Scientist: A bulky tryptophan stands out on a helix of our target, an HTH marR-type domain-containing protein.

The target sequence is: MTSEDQRRDANGNKSADGSADGARRDEEAVSRFVERFAADMTEAGMQRTASRVFAALLSSDDASMTSAELSEQLRISPAAVSGAVRYLTQVSMVGRERDPGSRRDRYRLHHQLWYNTFAQRDSILTRWENTLRDGAETLGRDTPAGARVAETVEFFEFLQQELLALMDRWKDHQETRRAAEAGGGG

The starting design, a two-helix minibinder of 68 residues, is: SSETAEFIEYLKKSIRLAEILLSFVEASLENNDDLSEEEREEEKAFIVRLRVMIMFAKGMVEYLEEQQ

The two are predicted to dock like this:
């Protein structure tokens, strides 16, 4: 019995099924997912067009697309894509890169998006700790208000440490699952 | 498994901590008159990212709990 050769990861929109109707149906199913997920992100506070671009990138095989591909898939103007990508870049969710041998830029989801939110240290957390610390001193640490602010600083420092530790525990969890899958497969 | 159950509980704790952080950033944006325009935009961007992360983490908890 001849096993089917594993197909290479191919460029484009190959369906796992490989059928002509399957390819069209897959596009509609992908479109429904993109719009549903984008609606959830918009409710979470992200700009709607940016949410749609993010969801499209998330659903692509390489987690990347050119501006033209985004415009075509989402049926929005190139100007709208440019605005959405600029927003996503500003919030550090998307990076710009250039395809080898191509003049077109691609936009890719950062593979360390969640880690970078906490691990690369945004100055917001440090500025906040300093602001609250100054507030506690201004109010007087032995007054009810000053004591509450001082306790808030301590909790905030604890929170910062725990969020950074979250990323380490996530890495450990992924490594454990990957090891179990590889060992189980042997 | 025991490790998956521990990870679920850790994730829930992290969600609660992130929601507390979110409330503080939102209060800062609302009440801190000393923020520069750049700092204000930075806080807005952080709020968006944090809200999206919380949404994802809650979805992951639901998924992992269903696998138990």
């Amino acid at each position: 019995m001849t096993s089917e050769d594993q197909r290479r990861d191919a460029n484009g929109n190959k369906s796992a099924d490989g059928s002509a109707d399957g390819a069209r149906r897959d596009e509609e199913a992908v479109s429904r997912f993109v719009e549903r997920f984008a609606a959830d992100m918009t409710e979470a506070g992200m700009q709607r067009t940016a949410s749609r671009v993010f969801a499209a990138l998330l659903s692509s095989d390489d987690a990347s697309m050119t501006s033209a591909e985004l415009s075509e898939q989402l049926r929005i103007s190139p100007a709208a894509v440019s605005g959405a990508v600029r927003y996503l870049t500003q919030v550090s969710m998307v990076g710009r890169e250039r395809d080898p041998g191509s003049r077109r830029d691609r936009y890719r989801l950062h593979h360390q998006l969640w880690y970078n939110t906490f691990a690369q240290r945004d100055s917001i957390l440090t500025r906040w700790e300093n602001t609250l610390r100054d507030g506690a001193e201004t109010l007087g640490r032995d007054t009810p208000a000053g004591a509450r602010v001082a306790e808030t600083v301590e909790f905030f420092e604890f929170l910062q440490q725990e969020l950074l530790a979250l990323m380490d525990r996530w890495k450990d969890h992924q490594e454990t699952r990957r090891a179990a899958e590889a060992g189980g497969g042997g | 498994s025991s490790e998956t159950a521990e990870f679920i509980e850790y994730l829930k704790k992290s969600i609660r901590l992130a929601e507390i952080l979110l409330s503080f950033v939102e209060a800062s944006l609302e009440n801190n008159d000393d923020l520069s325009e750049e700092e204000r935009e930075e806080e807005k961007a952080f709020i968006v990212r944090l809200r999206v992360m919380i949404m994802f983490a809650k979805g992951m908890v639901e998924y992992l709990e269903e696998q138990q």

Colleague: Every structure and binding outcome we discuss is computed, not measured. Each candidate is made from the best design so far, the parent, and compared with it.

Scientist: Is the K13Y+V48M+M53F candidate a stronger binder?

Colleague: Yes, it is predicted to be far stronger, and it becomes the parent. The starting design cannot be placed reliably on the target. Now binder Tyr13, on the first helix, hydrogen-bonds to target Glu162. On the second helix, Met48 lies against target Gly45 and Met46, while Phe53 nestles among target Trp114, Phe118, Leu166 and Met167. An aromatic ring plausibly suits that hydrophobic cluster, but the substitutions share the credit.

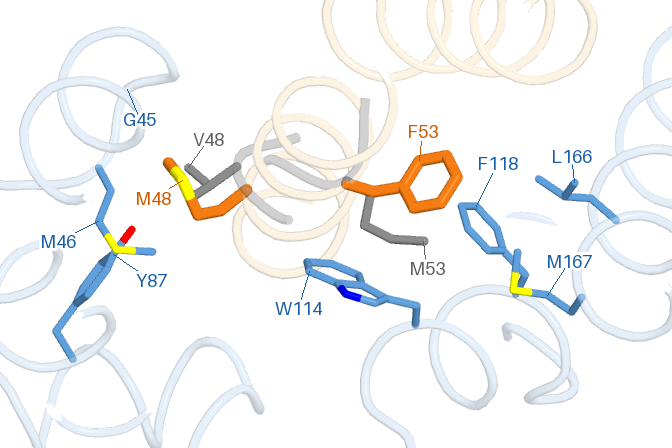
M53F and V48M near target Gly45, Met46, Trp114 and Phe118, with old side chains gray, new ones orange and target residues blue. Only one of the repeated predictions is pictured each time, with dashes for its possible hydrogen bonds; some don't hold up in repeat predictions, and the text doesn't count them.

Scientist: Can F53I be regarded as beneficial for engaging the target?

Colleague: No, it is predicted to be detrimental. Binder Ile53 keeps target Trp114 and Phe118 and adds Thr117, but loses Leu166 and Met167. A new contact between binder Ala18 and target Leu163 doesn't compensate. The smaller, branched side chain seems unable to span the cluster as the ring does.

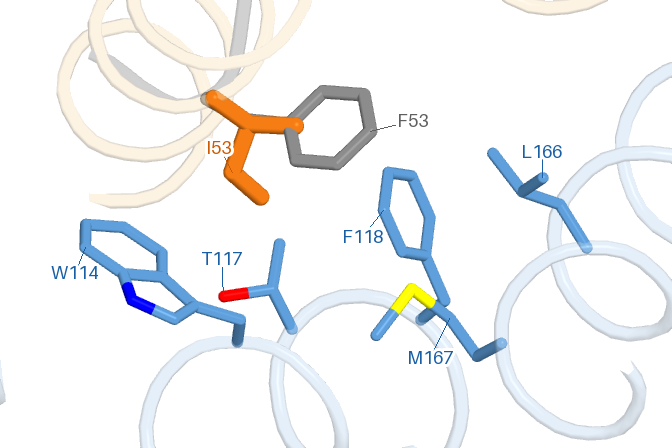
F53I with target Trp114, Thr117, Phe118, Leu166 and Met167.

Scientist: Is A45F+F46Q predicted to be the better binder?

Colleague: No, far worse, with no dependable binding mode. In the parent's second helix, Ala45 touches target Val91, and Phe46 rests on target Thr117, Asp122 and Ile124. Added bulk may crowd the first spot, and polar glutamine may weaken packing at the second, but I can't separate the effects.

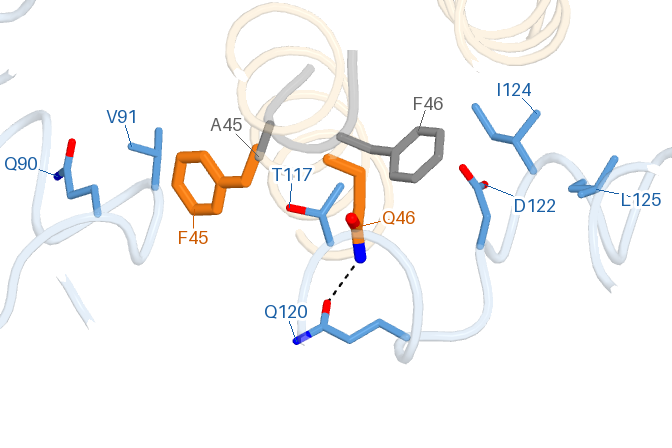
A45F and F46Q with target Val91, Thr117, Asp122 and Ile124.

Scientist: I need a binder at least as good as the parent. Does F7L+M48P+V52E clear that bar?

Colleague: No, it falls far short in the prediction, and its placement is uncertain. The parent's Phe7 meets target Arg169 and Trp170, its Met48 meets target Gly45 and Met46, and its Val52 sits among target Met41, Met93 and Trp114. Leucine offers less surface, proline disrupts helices, and glutamate brings charge to a greasy patch, so any could contribute.

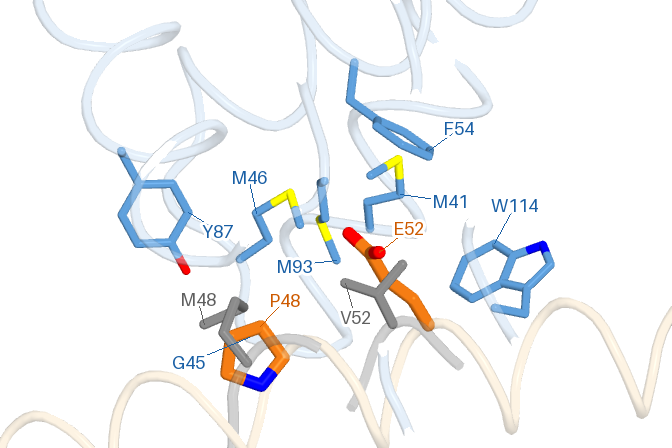
M48P and V52E with target Met41, Gly45, Met46, Met93 and Trp114.

Scientist: Could Y10W+L21A+A45E cost the binder some of its grip?

Colleague: Yes, the predicted grip loosens greatly, and no convincing complex emerges. The parent's Tyr10 hydrogen-bonds to the backbone of target Glu162 and leans on Leu166 and Arg169. Tryptophan lacks tyrosine's hydroxyl. Alanine shortens binder Leu21, which reaches target Leu125 and Leu159, and Glu45 puts charge where the parent faces target Val91. Which matters most is unclear.

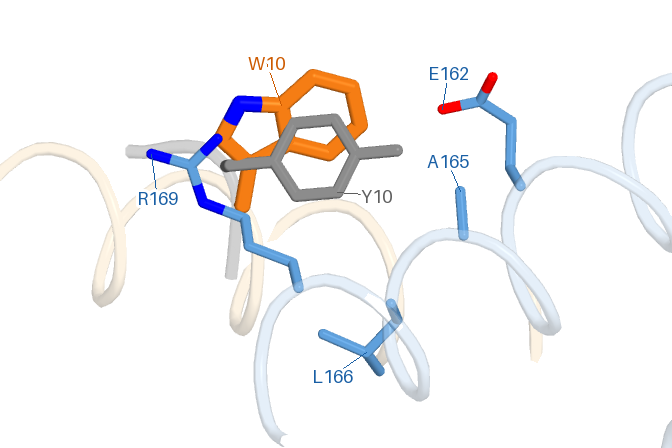
Y10W with target Glu162, Ala165, Leu166 and Arg169.

Scientist: Does M48V+F53L make a stronger binder?

Colleague: No, it is modelled as weaker. Binder Val48 keeps target Met46 but loses Gly45, and binder Leu53 keeps target Trp114 and Phe118 but loses Leu166 and Met167. The hydrogen bond from binder Glu41 to target Gln90 also goes. Leucine's limited reach echoes isoleucine's, though valine may share the blame.

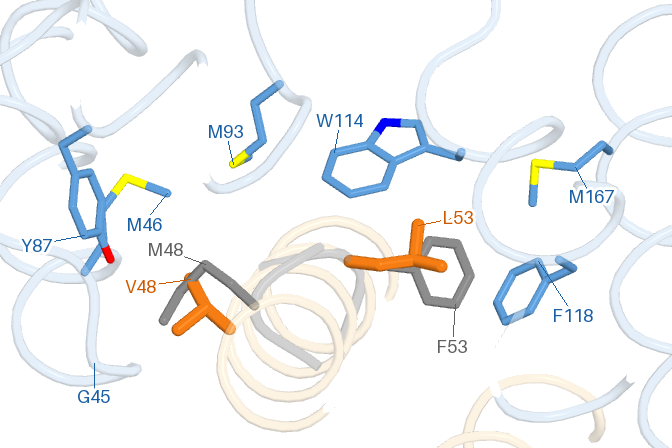
M48V and F53L with target Gly45, Met46, Trp114, Phe118 and Met167.

Scientist: Would you call F56M beneficial?

Colleague: Yes, the computed effect is beneficial, and this becomes the parent. On the binder's second helix, Met56 retains target Phe37 and Trp114 while giving up Phe54. Elsewhere, binder Glu43 gains a hydrogen bond to the backbone of target Ile124, and binder Met48 reaches target Val91. A flexible side chain may let the helix settle better, since the local contacts alone don't explain the gain.

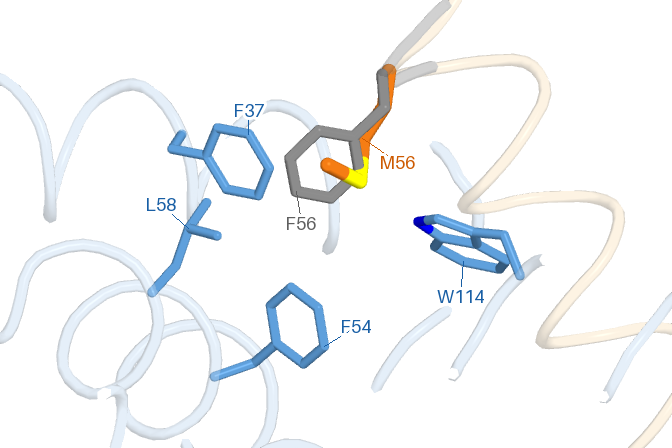
F56M with target Phe37, Phe54, Leu58 and Trp114.

Scientist: Is S28M+M60Y predicted to bind better?

Colleague: Yes, predicted better, so both substitutions carry forward. On the binder's first helix, Ser28 touches only target Ile124, whereas Met28 also reaches Trp128. On the second, Tyr60 keeps methionine's contact with target Trp170 and adds packing and a hydrogen bond to His173. Together these apparently outweigh the loss of binder Leu17's packing on target Leu163, binder Leu21's on target Leu159, and binder Glu43's hydrogen bond.

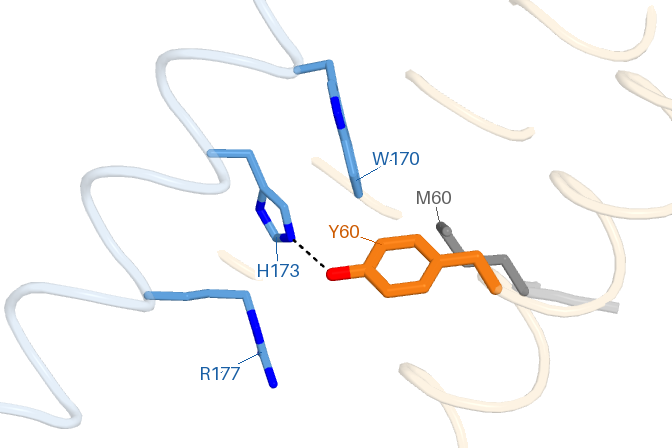
M60Y with target Trp170, His173 and Arg177.

Scientist: Is F7L+F53M at least as good as this parent?

Colleague: No, it is expected to fall far short. Binder Phe7 lies against target Arg169, Trp170 and His173, while Leu7 finds no lasting partner. Binder Met53 holds target Trp114 and Phe118 but misses Leu166 and Met167, and binder Leu11 also leaves target Leu166. Both rings probably supply packing that these replacements cannot.

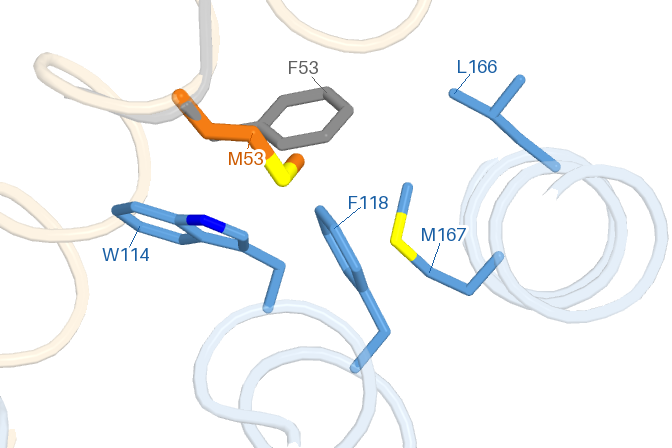
F53M with target Trp114, Phe118, Leu166 and Met167.

Scientist: Could L21Q+F53M cost any grip?

Colleague: Yes, the modelled grip loosens sharply. Binder Met53 again misses target Leu166 and Met167, and binder Leu11 again loses its contact. Binder Leu21 only grazes target Leu125, Leu159 and Leu163, whereas Gln21 packs against Leu163, as does binder Leu17. An amide among leucines may be unfavorable, but the missing ring could explain much of the drop.

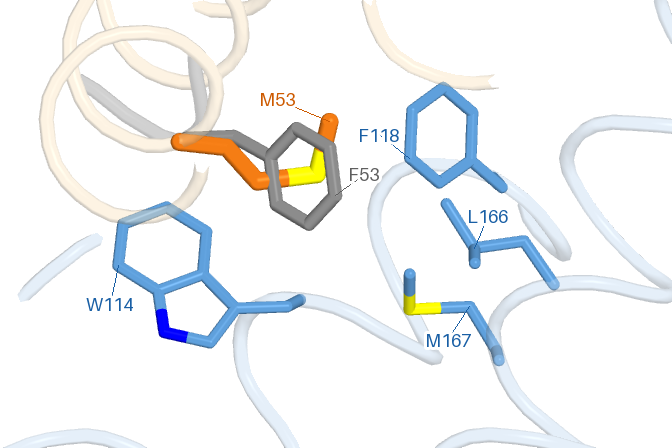
F53M beside target Trp114, Phe118, Leu166 and Met167.

Scientist: Is the V52L candidate stronger?

Colleague: No, it is predicted to bind about as well, so the parent stays. Binder Leu52 keeps target Met41 and Met93 and trades Trp114 for Met46, while binder Arg49 slips off target Ser92. This methionine-rich patch seems to accept either aliphatic side chain.

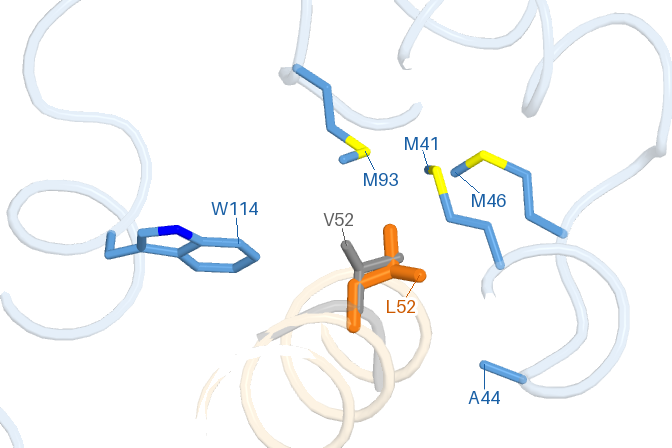
V52L with target Met41, Met46, Met93 and Trp114.

Scientist: Does D34E+E41R+E42K benefit engagement?

Colleague: No, it is computed to be inconsequential, and isn't kept. In the binder's loop, Asp34 just brushes target Arg127, and Glu34 has no stable contact. Binder Arg41 forfeits glutamate's hydrogen bond to target Gln90. Binder Glu42 skims target Ser123, whereas Lys42 forms a salt bridge with target Asp122 and hydrogen-bonds to its backbone. Binder Glu43 escapes that aspartate's like charge and engages target Ser123 and Ile124, and binder Asn32 also meets Ile124. These polar gains may be offset, or worth little near water.

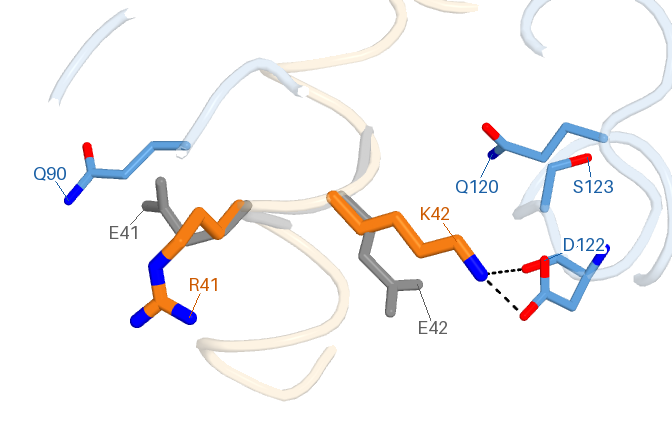
E41R and E42K with target Gln90, Gln120, Asp122 and Ser123.

Scientist: Is F7Y+I20P+M48I predicted to be the better binder?

Colleague: No, predicted far worse. Binder Tyr7 keeps target Trp170 but loses Arg169 and His173, and binder Ile48 keeps target Val91 but loses Gly45 and Met46. Binder Pro20 adds target Phe155 to isoleucine's contact with Leu159, yet may distort the first helix. Contacts do shift there: binder Tyr10 leaves target Arg169, and binder Leu11 and Ser14 leave target Leu166, while binder Tyr13 and Leu17 gain packing. No single cause is isolated.

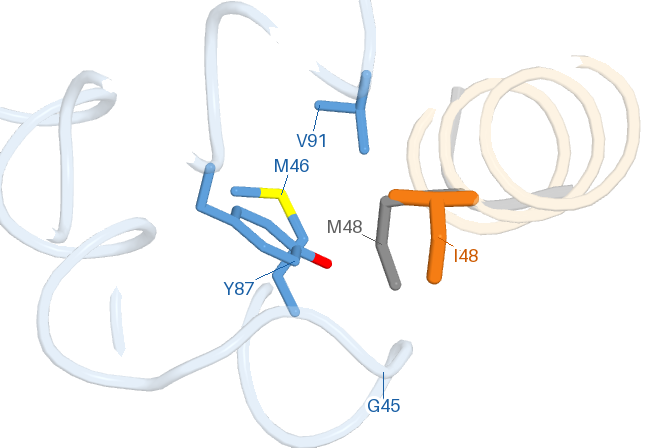
M48I with target Gly45, Met46, Tyr87 and Val91.

Scientist: Does L11D+L21M+M56A clear the bar the parent sets?

Colleague: No, its predicted binding falls far short. Binder Leu11 rests on target Leu166, which Asp11 scarcely reaches. Binder Ala56 abandons target Phe37 and Trp114. Binder Met21 turns leucine's glancing contacts into packing on target Leu159, Gln160 and Leu163, but that apparently can't repay the hydrophobic contact lost elsewhere.

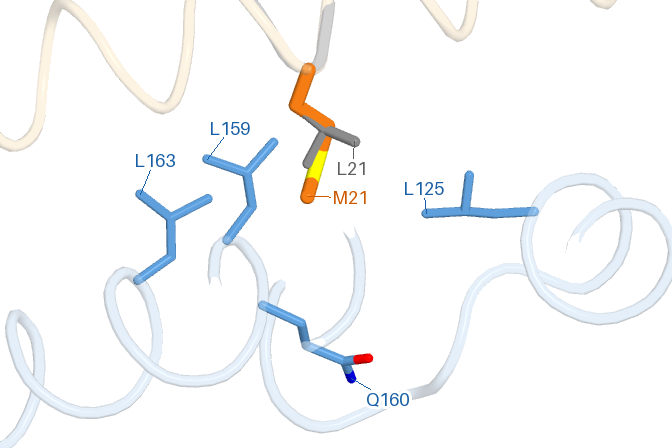
L21M with target Leu125, Leu159, Gln160 and Leu163.

Scientist: Might L35I+E43V+M56H cost some grip?

Colleague: Yes, the grip is predicted to loosen. In the binder's loop, Leu35 packs against target Ile124, but Ile35 only brushes it and Trp128. Binder Val43 packs against both and removes the like charge near target Asp122. The more polar binder His56 exchanges target Phe37 and Trp114 for Leu58. Although binder Leu21 gains packing, binder Phe24 loses target Leu125 and Trp128, and binder Met28 loses target Ile124. The losses seem to dominate.

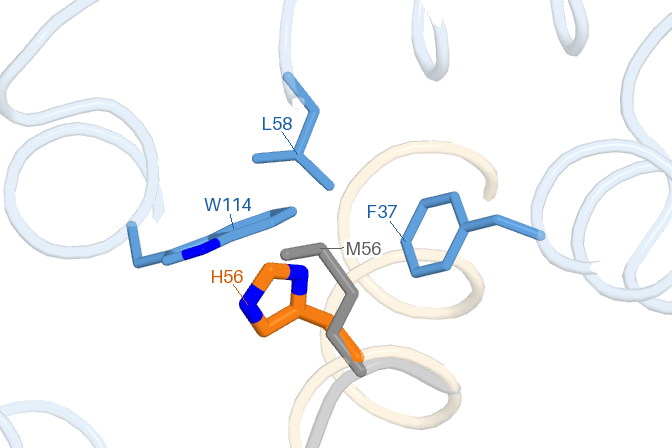
M56H with target Phe37, Leu58 and Trp114.

Scientist: Which design comes out best overall?

Colleague: The one carrying K13Y+S28M+V48M+M53F+F56M+M60Y, predicted to bind far better than the start, with a confidently modelled interface.

Its sequence is: SSETAEFIEYLKYSIRLAEILLSFVEAMLENNDDLSEEEREEEKAFIMRLRVFIMMAKGYVEYLEEQQ

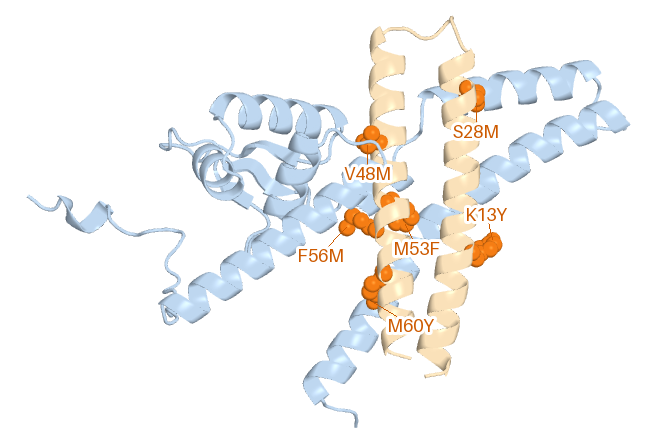
The whole final complex, with the target pale blue, the binder pale orange and side chains that differ from the start as orange spheres.

Scientist: So what does this target want from a binder?

Colleague: The predictions favor a broad hydrophobic face across both helices. The clearest preference is phenylalanine at binder position 53, bridging target Trp114 and Phe118 to Leu166 and Met167, which isoleucine, leucine and methionine fail to do. Methionine is favored over phenylalanine at binder position 56, and valine or leucine serves at 52.

Grouped substitutions give less direct support for binder Phe7 and Tyr60 around target Trp170 and His173, binder Tyr10 and Leu11 on target Leu166, and binder Tyr13 bonding to target Glu162. The same goes for binder Met28 reaching target Trp128, binder Met48 covering target Gly45 and Met46, and a small Ala45 beside an aromatic Phe46 in the binder.

The predictions argue against proline within the helices, charge facing hydrophobic patches and trimming the packing side chains, while the one reshuffling of charges near the binder's loop brings no expected gain.